User: The target is Immunity protein 26 from Vibrionaceae: MSNKKLVVNSGDVYFIPLFLYEESSAKSFSRYKFGGVGQEFCFFRIIDDHLGSGILIEIFNCVGGIEADMNEIVSSPRLFKPIYISGEGIFKKRWRKVGETKNYNKETDSNYSSIQFLIGIPGEFRLWCNDMESDIDNLQDIDDVEEHIIWTSMQVEKRVLKALGRL

The starting design is an 86-residue minibinder: MTEKEREALEIARRIFRKRGLRVVGFYGVNQERPGSIYIAVEDKKGKRYYLLYNPDSDDAVPFNEERFKEHLSLDGVSPDNPIPVR

Computed backbone of the complex, before any changes:
Amino acid sequence: MSNKKLVVNSGDVYFIPLFLYEESSAKSFSRYKFGGVGQEFCFFRIIDDHLGSGILIEIFNCVGGIEADMNEIVSSPRLFKPIYISGEGIFKKRWRKVGETKNYNKETDSNYSSIQFLIGIPGEFRLWCNDMESDIDNLQDIDDVEEHIIWTSMQVEKRVLKALGRL
Amino acid sequence: MTEKEREALEIARRIFRKRGLRVVGFYGVNQERPGSIYIAVEDKKGKRYYLLYNPDSDDAVPFNEERFKEHLSLDGVSPDNPIPVR
């Protein structure tokens, strides 16, 4: 077994620090001490691990400290549509687990069948939804669908900050 | 532009030409996905599309213009200074 294999569990919740966005995604934070005065966090939940396609997550519109209430977090609306991330932020301890969703079910808890991603090229656009791909004819719908790309930890943090109006 | 980047762009130009699309801009490489290039293509009506394209796997991720610029910025690539393609 490779020492680099990351295991994530659906329904687990991680914090996203809102103050590390200028730090390279390559940096390890294993020795970093989170929870200092004035530190603010956002939070995401693992929906599913799609391996080579990335880890599917949802980010909640909820800002708090490291001890934020789990029920408050997961009852918050999404900050933006679900995205795929690489595992490096979790592996490098930049993002750490703060809780889990008991009896997690990706459909009832995360509305899995409503999650869509756009893939393909002009003339061959496809819509990923609910583990299936289908062709699309209407190019105007592209603007409303999240792109199938894997985000790194620094990219996610900047996007979160922009969505919160803080960048 | 590196020789690898030039080769990838030439492959993209050939492939998209067969699909009736002209590569009109090259913006750079994705720092996290070596081999993928940020390009703009136009159809015969002049409609522009923005793509992250991998010529080895023939995989593409389409963007609207605002999202394309955001992603370029997050990767440290300037969206305002594309290298023109003929």

How does it sit on the target?

Reply: It has no reliably predicted position there. It serves as the first reference, the best design so far, on which each mutant is built and against which it is judged. All structures and binding effects here are a model's best guesses, not measurements.

User: Binder V61 is on strand 4, with no contacts that can be assigned. What's the likely effect of V61A?

Reply: Likely a gain in predicted binding. The binder now takes a defined position, with A61 just grazing target L118, G120, E147, H148 and I149. Space there seems tight, so valine's two extra methyl groups may have held the surfaces apart. V61A becomes the reference.

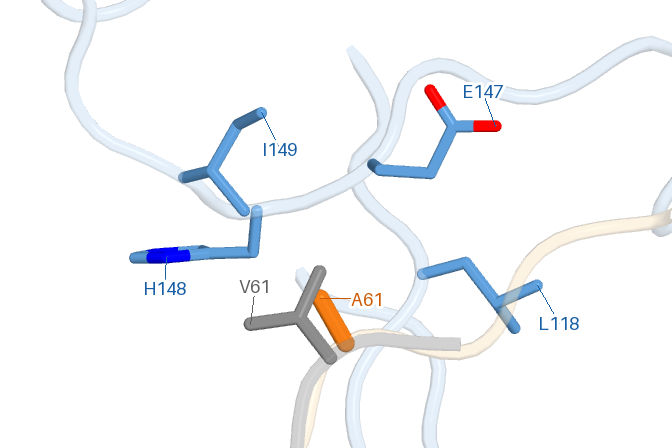
V61A, with the old side chain in gray, the new one in orange, and target L118, E147, H148 and I149 in blue. Only one of the repeated predictions is pictured each time, with dashes for its possible hydrogen bonds; only those that persist from model to model count as bonds in the text.

User: Binder Y49, on strand 3, rests against target P122 and F125. Is the Y49I mutant a stronger binder than the reference, or a weaker one?

Reply: A much weaker one, as modelled, and it cannot be placed reliably. A flat aromatic ring suits proline and phenylalanine partners, and isoleucine probably lacks the reach and broad face to cover them. Y49 stays.

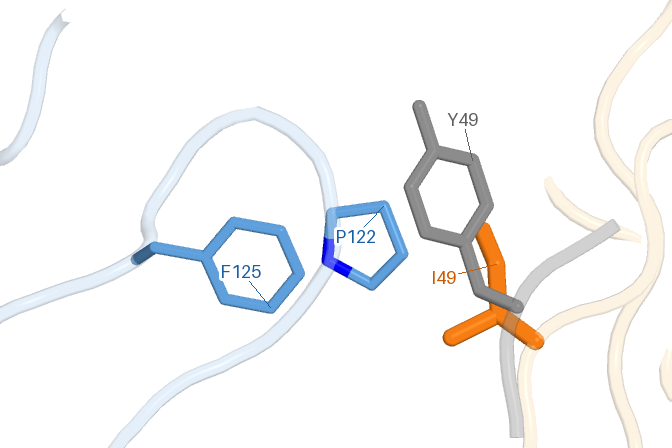
Y49I beside target P122 and F125.

User: Binder R67, on helix 2, forms salt bridges with target E146 and E147, close to the target's positive R159. With R67K, would the complex be more or less stable?

Reply: Less stable, in the prediction, with no dependable arrangement. Lysine keeps the charge, but its single amino group may span two glutamates less well than arginine's broad guanidinium group. R67 is kept.

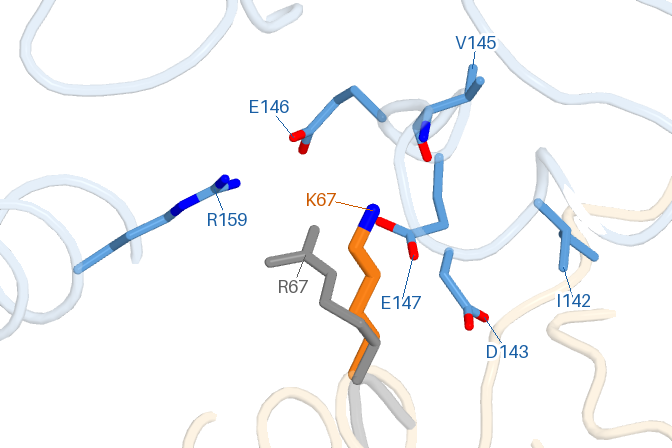
R67K laid onto the reference's pose, near target E146, E147 and R159.

User: Binder L51, on strand 3, touches target P122. Does L51A compromise recognition of the target?

Reply: Yes, predicted recognition is badly compromised, and the binder's position becomes uncertain. Trimming leucine to a methyl group probably removes nonpolar cover from the proline ring. The reference is unchanged.

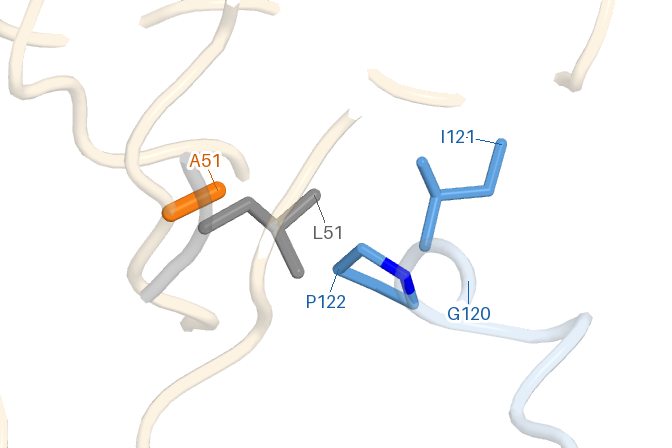
L51A with target G120, I121 and P122.

User: Back to binder R67 and its bridges to target E146 and E147. What's the effect of R67Q on binding?

Reply: Negative, with a large predicted loss and no trustworthy contacts. Glutamine can form hydrogen bonds but is neutral. That it fares worse than lysine suggests positive charge matters beside these glutamates.

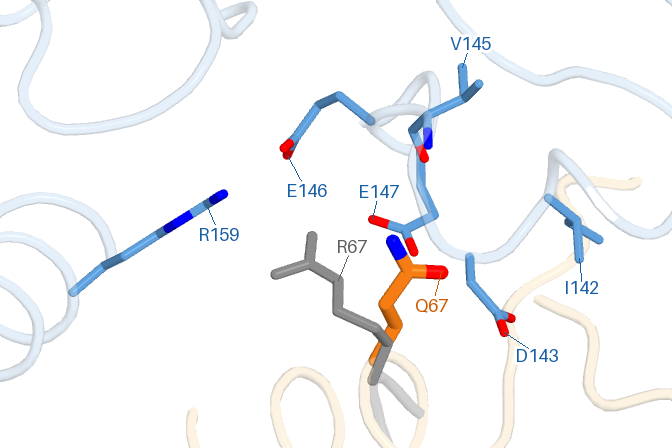
R67Q overlaid on the reference's pose, with target E146, E147 and R159.

User: Binder P62, on strand 4, nestles against target L118, I119 and F125. What's the likely effect of P62L?

Reply: A large loss in binding is predicted, and no clear complex emerges. Leucine is nonpolar too, so that property alone seems insufficient. Proline's compact ring may fit this patch while also restraining the binder's backbone.

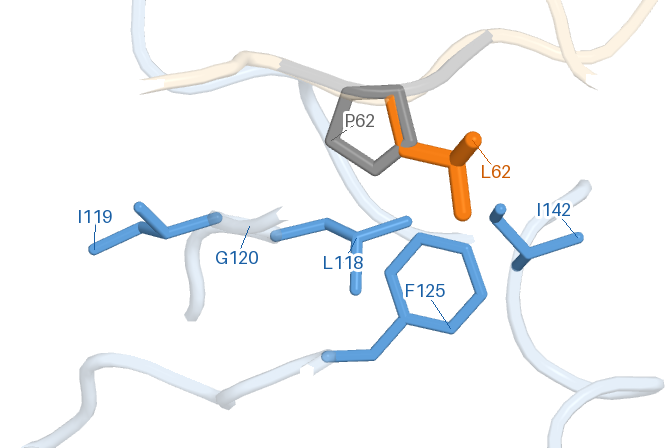
P62L laid onto the reference's pose, by target L118, I119 and F125.

User: P62V puts a smaller side chain than leucine against those same three target residues. Is that a stronger binder than the reference, or a weaker one?

Reply: A far weaker one is expected, again without a settled position. Valine is close to proline in size, so excess bulk is unlikely to be the whole explanation. P62 stays.

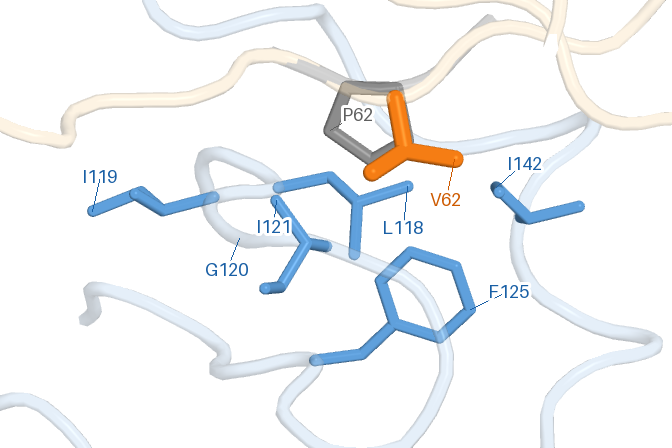
P62V overlaid on the reference's pose, near target L118, I119 and F125.

User: Binder H71, on helix 2, lies against target I149 and W151. If H71L went in, would the complex be more or less stable?

Reply: Much less stable, as computed, and its geometry is unresolved. Histidine offers tryptophan a flat, polar ring, which a branched aliphatic side chain presumably cannot imitate. H71 is retained.

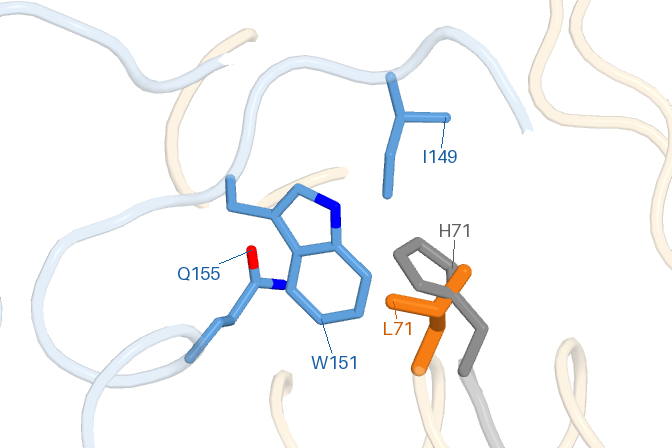
H71L with target I149, W151 and Q155.

User: Binder A61 lightly brushes the target around L118 and E147 to I149. Does A61H compromise recognition?

Reply: Yes, modelled recognition is compromised, and the defined placement is gone. Both valine and histidine do worse than alanine, which supports the idea that only a small side chain fits here. A61 stays.

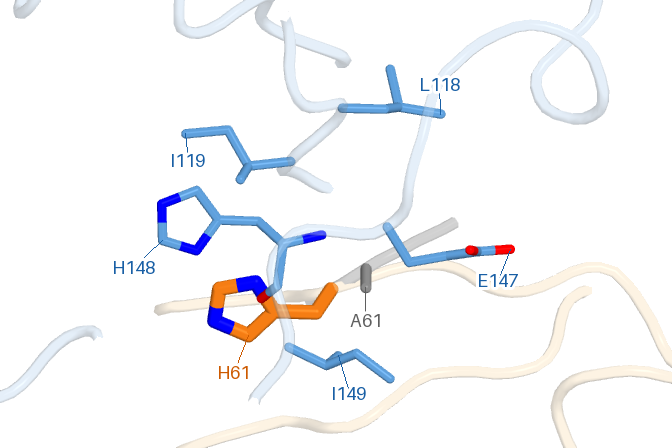
A61H among target L118, I119, E147, H148 and I149.

User: Binder D59, on strand 4, makes a salt bridge with target R126. What's the effect of D59T?

Reply: Negative, and strongly so in the prediction, which gives no reliable interface. Threonine is uncharged and cannot form that salt bridge, the likeliest cause of the loss. D59 is kept.

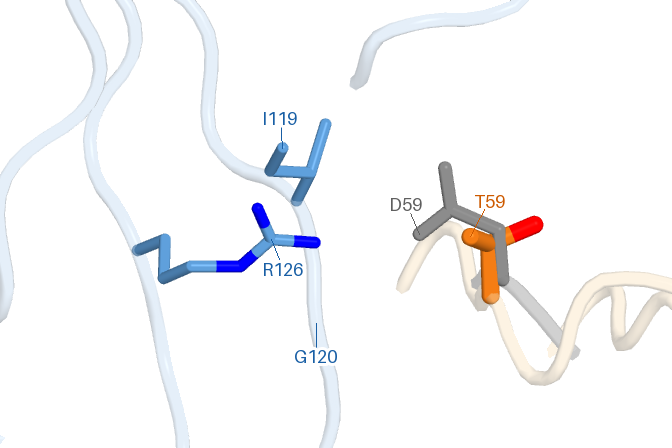
D59T near target I119, G120 and R126.

User: Binder E32 sits in a loop and touches target T152. What's the likely effect of E32Y?

Reply: Likely no real change in predicted binding. Tyrosine still meets target T152 and also reaches Q155, but the added contact brings no evident benefit. This loop position seems to tolerate quite different chemistry. The reference keeps E32.

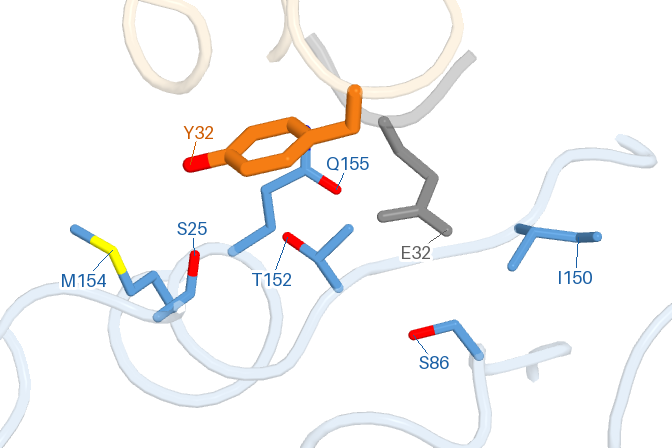
E32Y with target S25, T152 and Q155.

User: P62I is another replacement of the binder proline that meets target L118, I119 and F125. Is it stronger or weaker than the reference?

Reply: Far weaker, as predicted, with no credible placement. Leucine, valine and isoleucine all lose heavily, which points to proline's ring shape or backbone restraint as the feature that matters.

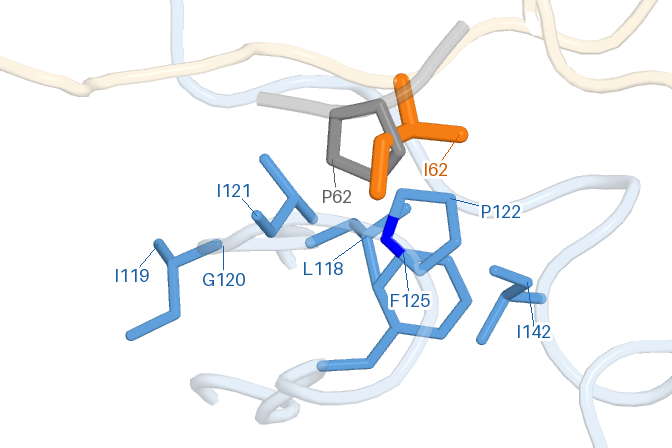
P62I beside target L118, I119 and F125.

User: R67A puts a methyl group where the binder's arginine pairs with target E146 and E147. Would the complex be more or less stable?

Reply: It is computed to be much less stable, and the binder has no definite position. Both neutral replacements cost more than lysine does, so charge probably supplies part of arginine's value and its geometry the rest.

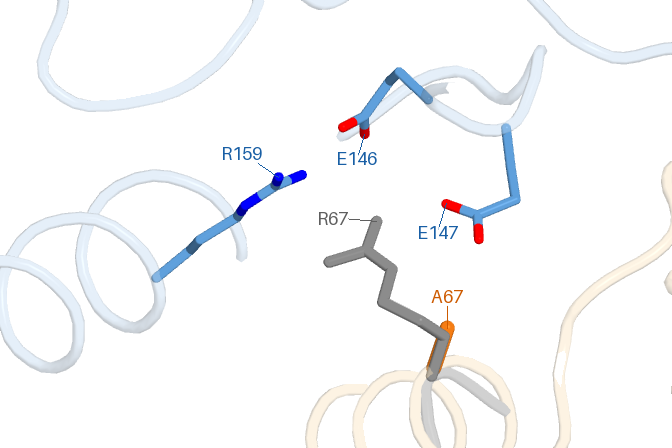
R67A laid onto the reference's pose, with target E146, E147 and R159.

User: Binder D75, on helix 2, hydrogen-bonds to target Q155. Does D75S compromise recognition?

Reply: No, predicted recognition improves greatly. Serine keeps the bond to target Q155. Elsewhere, binder L74 gains contact with target K162, while binder V41 parts from target P122. These shifts don't clearly explain so large a gain; perhaps a small neutral group makes the same bond without the cost of partly burying a charge. The reference is now V61A/D75S.

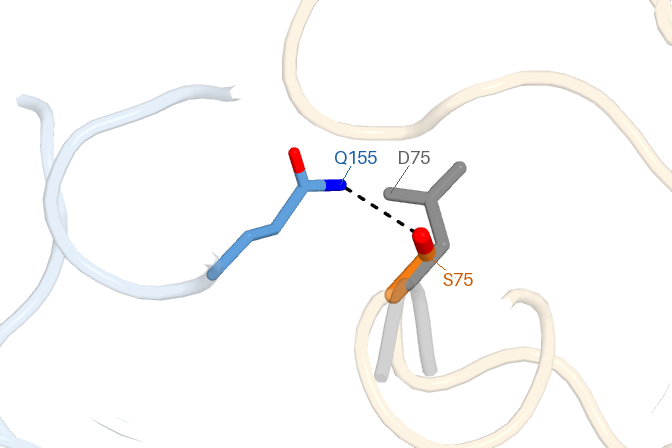
D75S beside target Q155.

User: Binder L51 still leans on target P122. What's the effect of L51T?

Reply: Negative: modelled binding falls sharply, and no contacts can be trusted. Threonine is shorter and more polar than leucine. Together with the alanine mutant, this suggests that reaching the proline takes a sizeable nonpolar side chain.

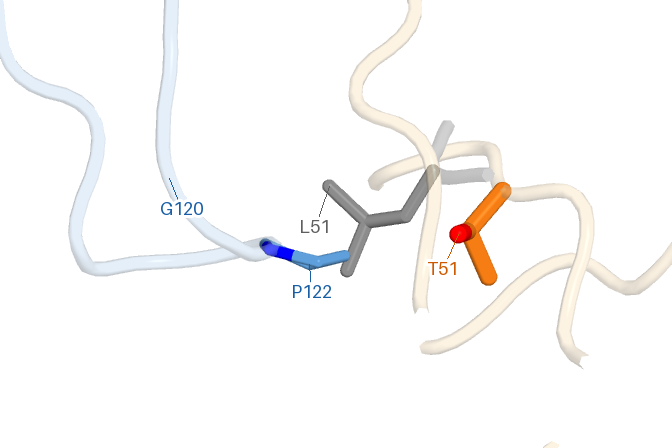
L51T with target G120 and P122.

User: Binder Y49 covers target P122 and F125. What's the likely effect of Y49K?

Reply: Likely a large loss in computed binding, with the binder's location left uncertain. Lysine has length, but brings a charge to a nonpolar patch. Like isoleucine, it also lacks the aromatic ring, which may be their shared shortcoming.

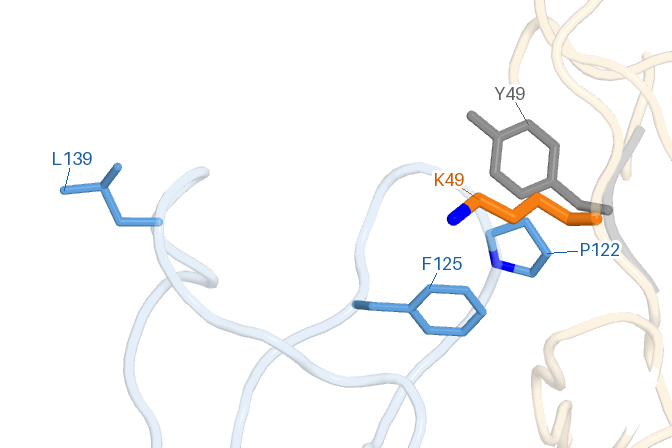
Y49K near target P122, F125 and L139.

User: Binder L52, on strand 3, sits against target I149. Which describes L52F better, a stronger binder than the reference or a weaker one?

Reply: A stronger binder, as predicted. Phenylalanine only skims target I149, while binder E32 gains a hydrogen bond to target T152 and binder L74 loses its contact with target K162. The local contact doesn't explain the gain; the larger ring may adjust how the binder settles. The reference becomes L52F/V61A/D75S.

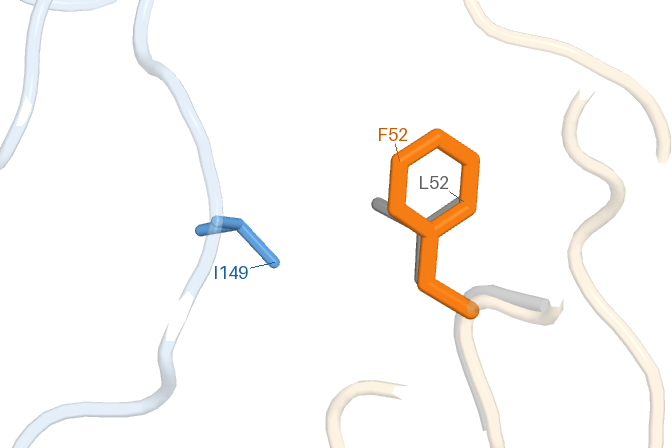
L52F beside target I149.

User: Binder F63, on strand 4, lies across target E147 and I149. With F63I, would the complex be more or less stable?

Reply: Much less stable, in the prediction. Isoleucine keeps target I149 but loses E147, and other contacts shift. Binder N30 gains a hydrogen bond to the backbone of target I150, and binder E32 trades its bond to target T152 for one to target S86, also touching E88. Meanwhile, binder R19 loses its salt bridge with target E124, and binder L51 leaves target P122. The phenyl ring may therefore help set the binder's overall orientation. F63 stays.

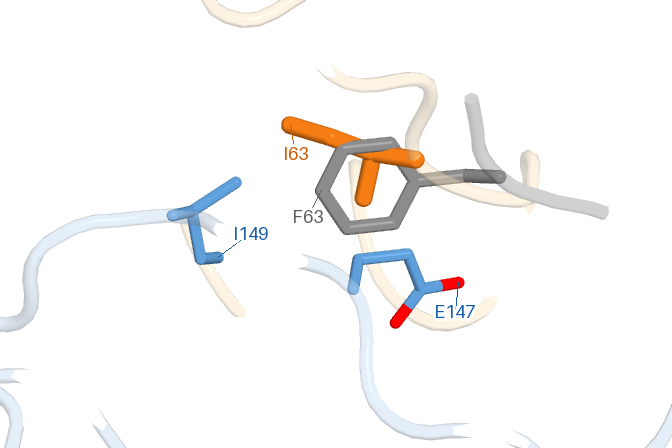
F63I with target E147 and I149.

User: Which design is best overall?

Reply: L52F/V61A/D75S, which is predicted to bind far better than the start and has a confidently modelled interface: MTEKEREALEIARRIFRKRGLRVVGFYGVNQERPGSIYIAVEDKKGKRYYLFYNPDSDDAAPFNEERFKEHLSLSGVSPDNPIPVR

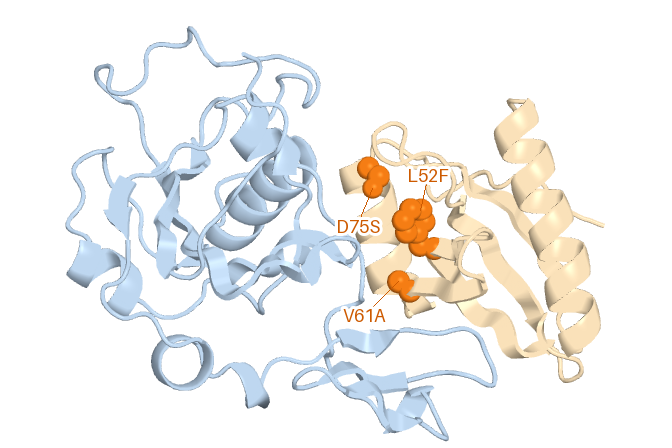
The whole final complex, with the target in pale blue, the binder in pale orange, and the L52F, V61A and D75S side chains as orange spheres.

User: What does this target want from a binder?

Reply: The predictions favor close cover of two nonpolar regions. On the target stretch from L118 to F125, the binder does best with aromatic Y49, a full-sized leucine at 51 and proline at 62. Binder F16, L21 and Y53 add contacts there, and A60 makes a backbone hydrogen bond to target G120, though no mutant tests them. Around target I149 and W151, the rings of binder F63 and H71 are preferred.

They also favor complementary charges: binder D59 opposite target R126, and binder R67 opposite target D144, E146 and E147. Binder position 61 suits a small alanine, 75 a neutral serine bonded to target Q155, and 52 a phenylalanine, while 32 accepts glutamate or tyrosine.

They argue against crowding binder position 61, shortening L51, neutralizing D59 or R67, swapping that arginine even for lysine, and replacing the rings at 49, 62, 63 or 71 with open-chain side chains, however hydrophobic.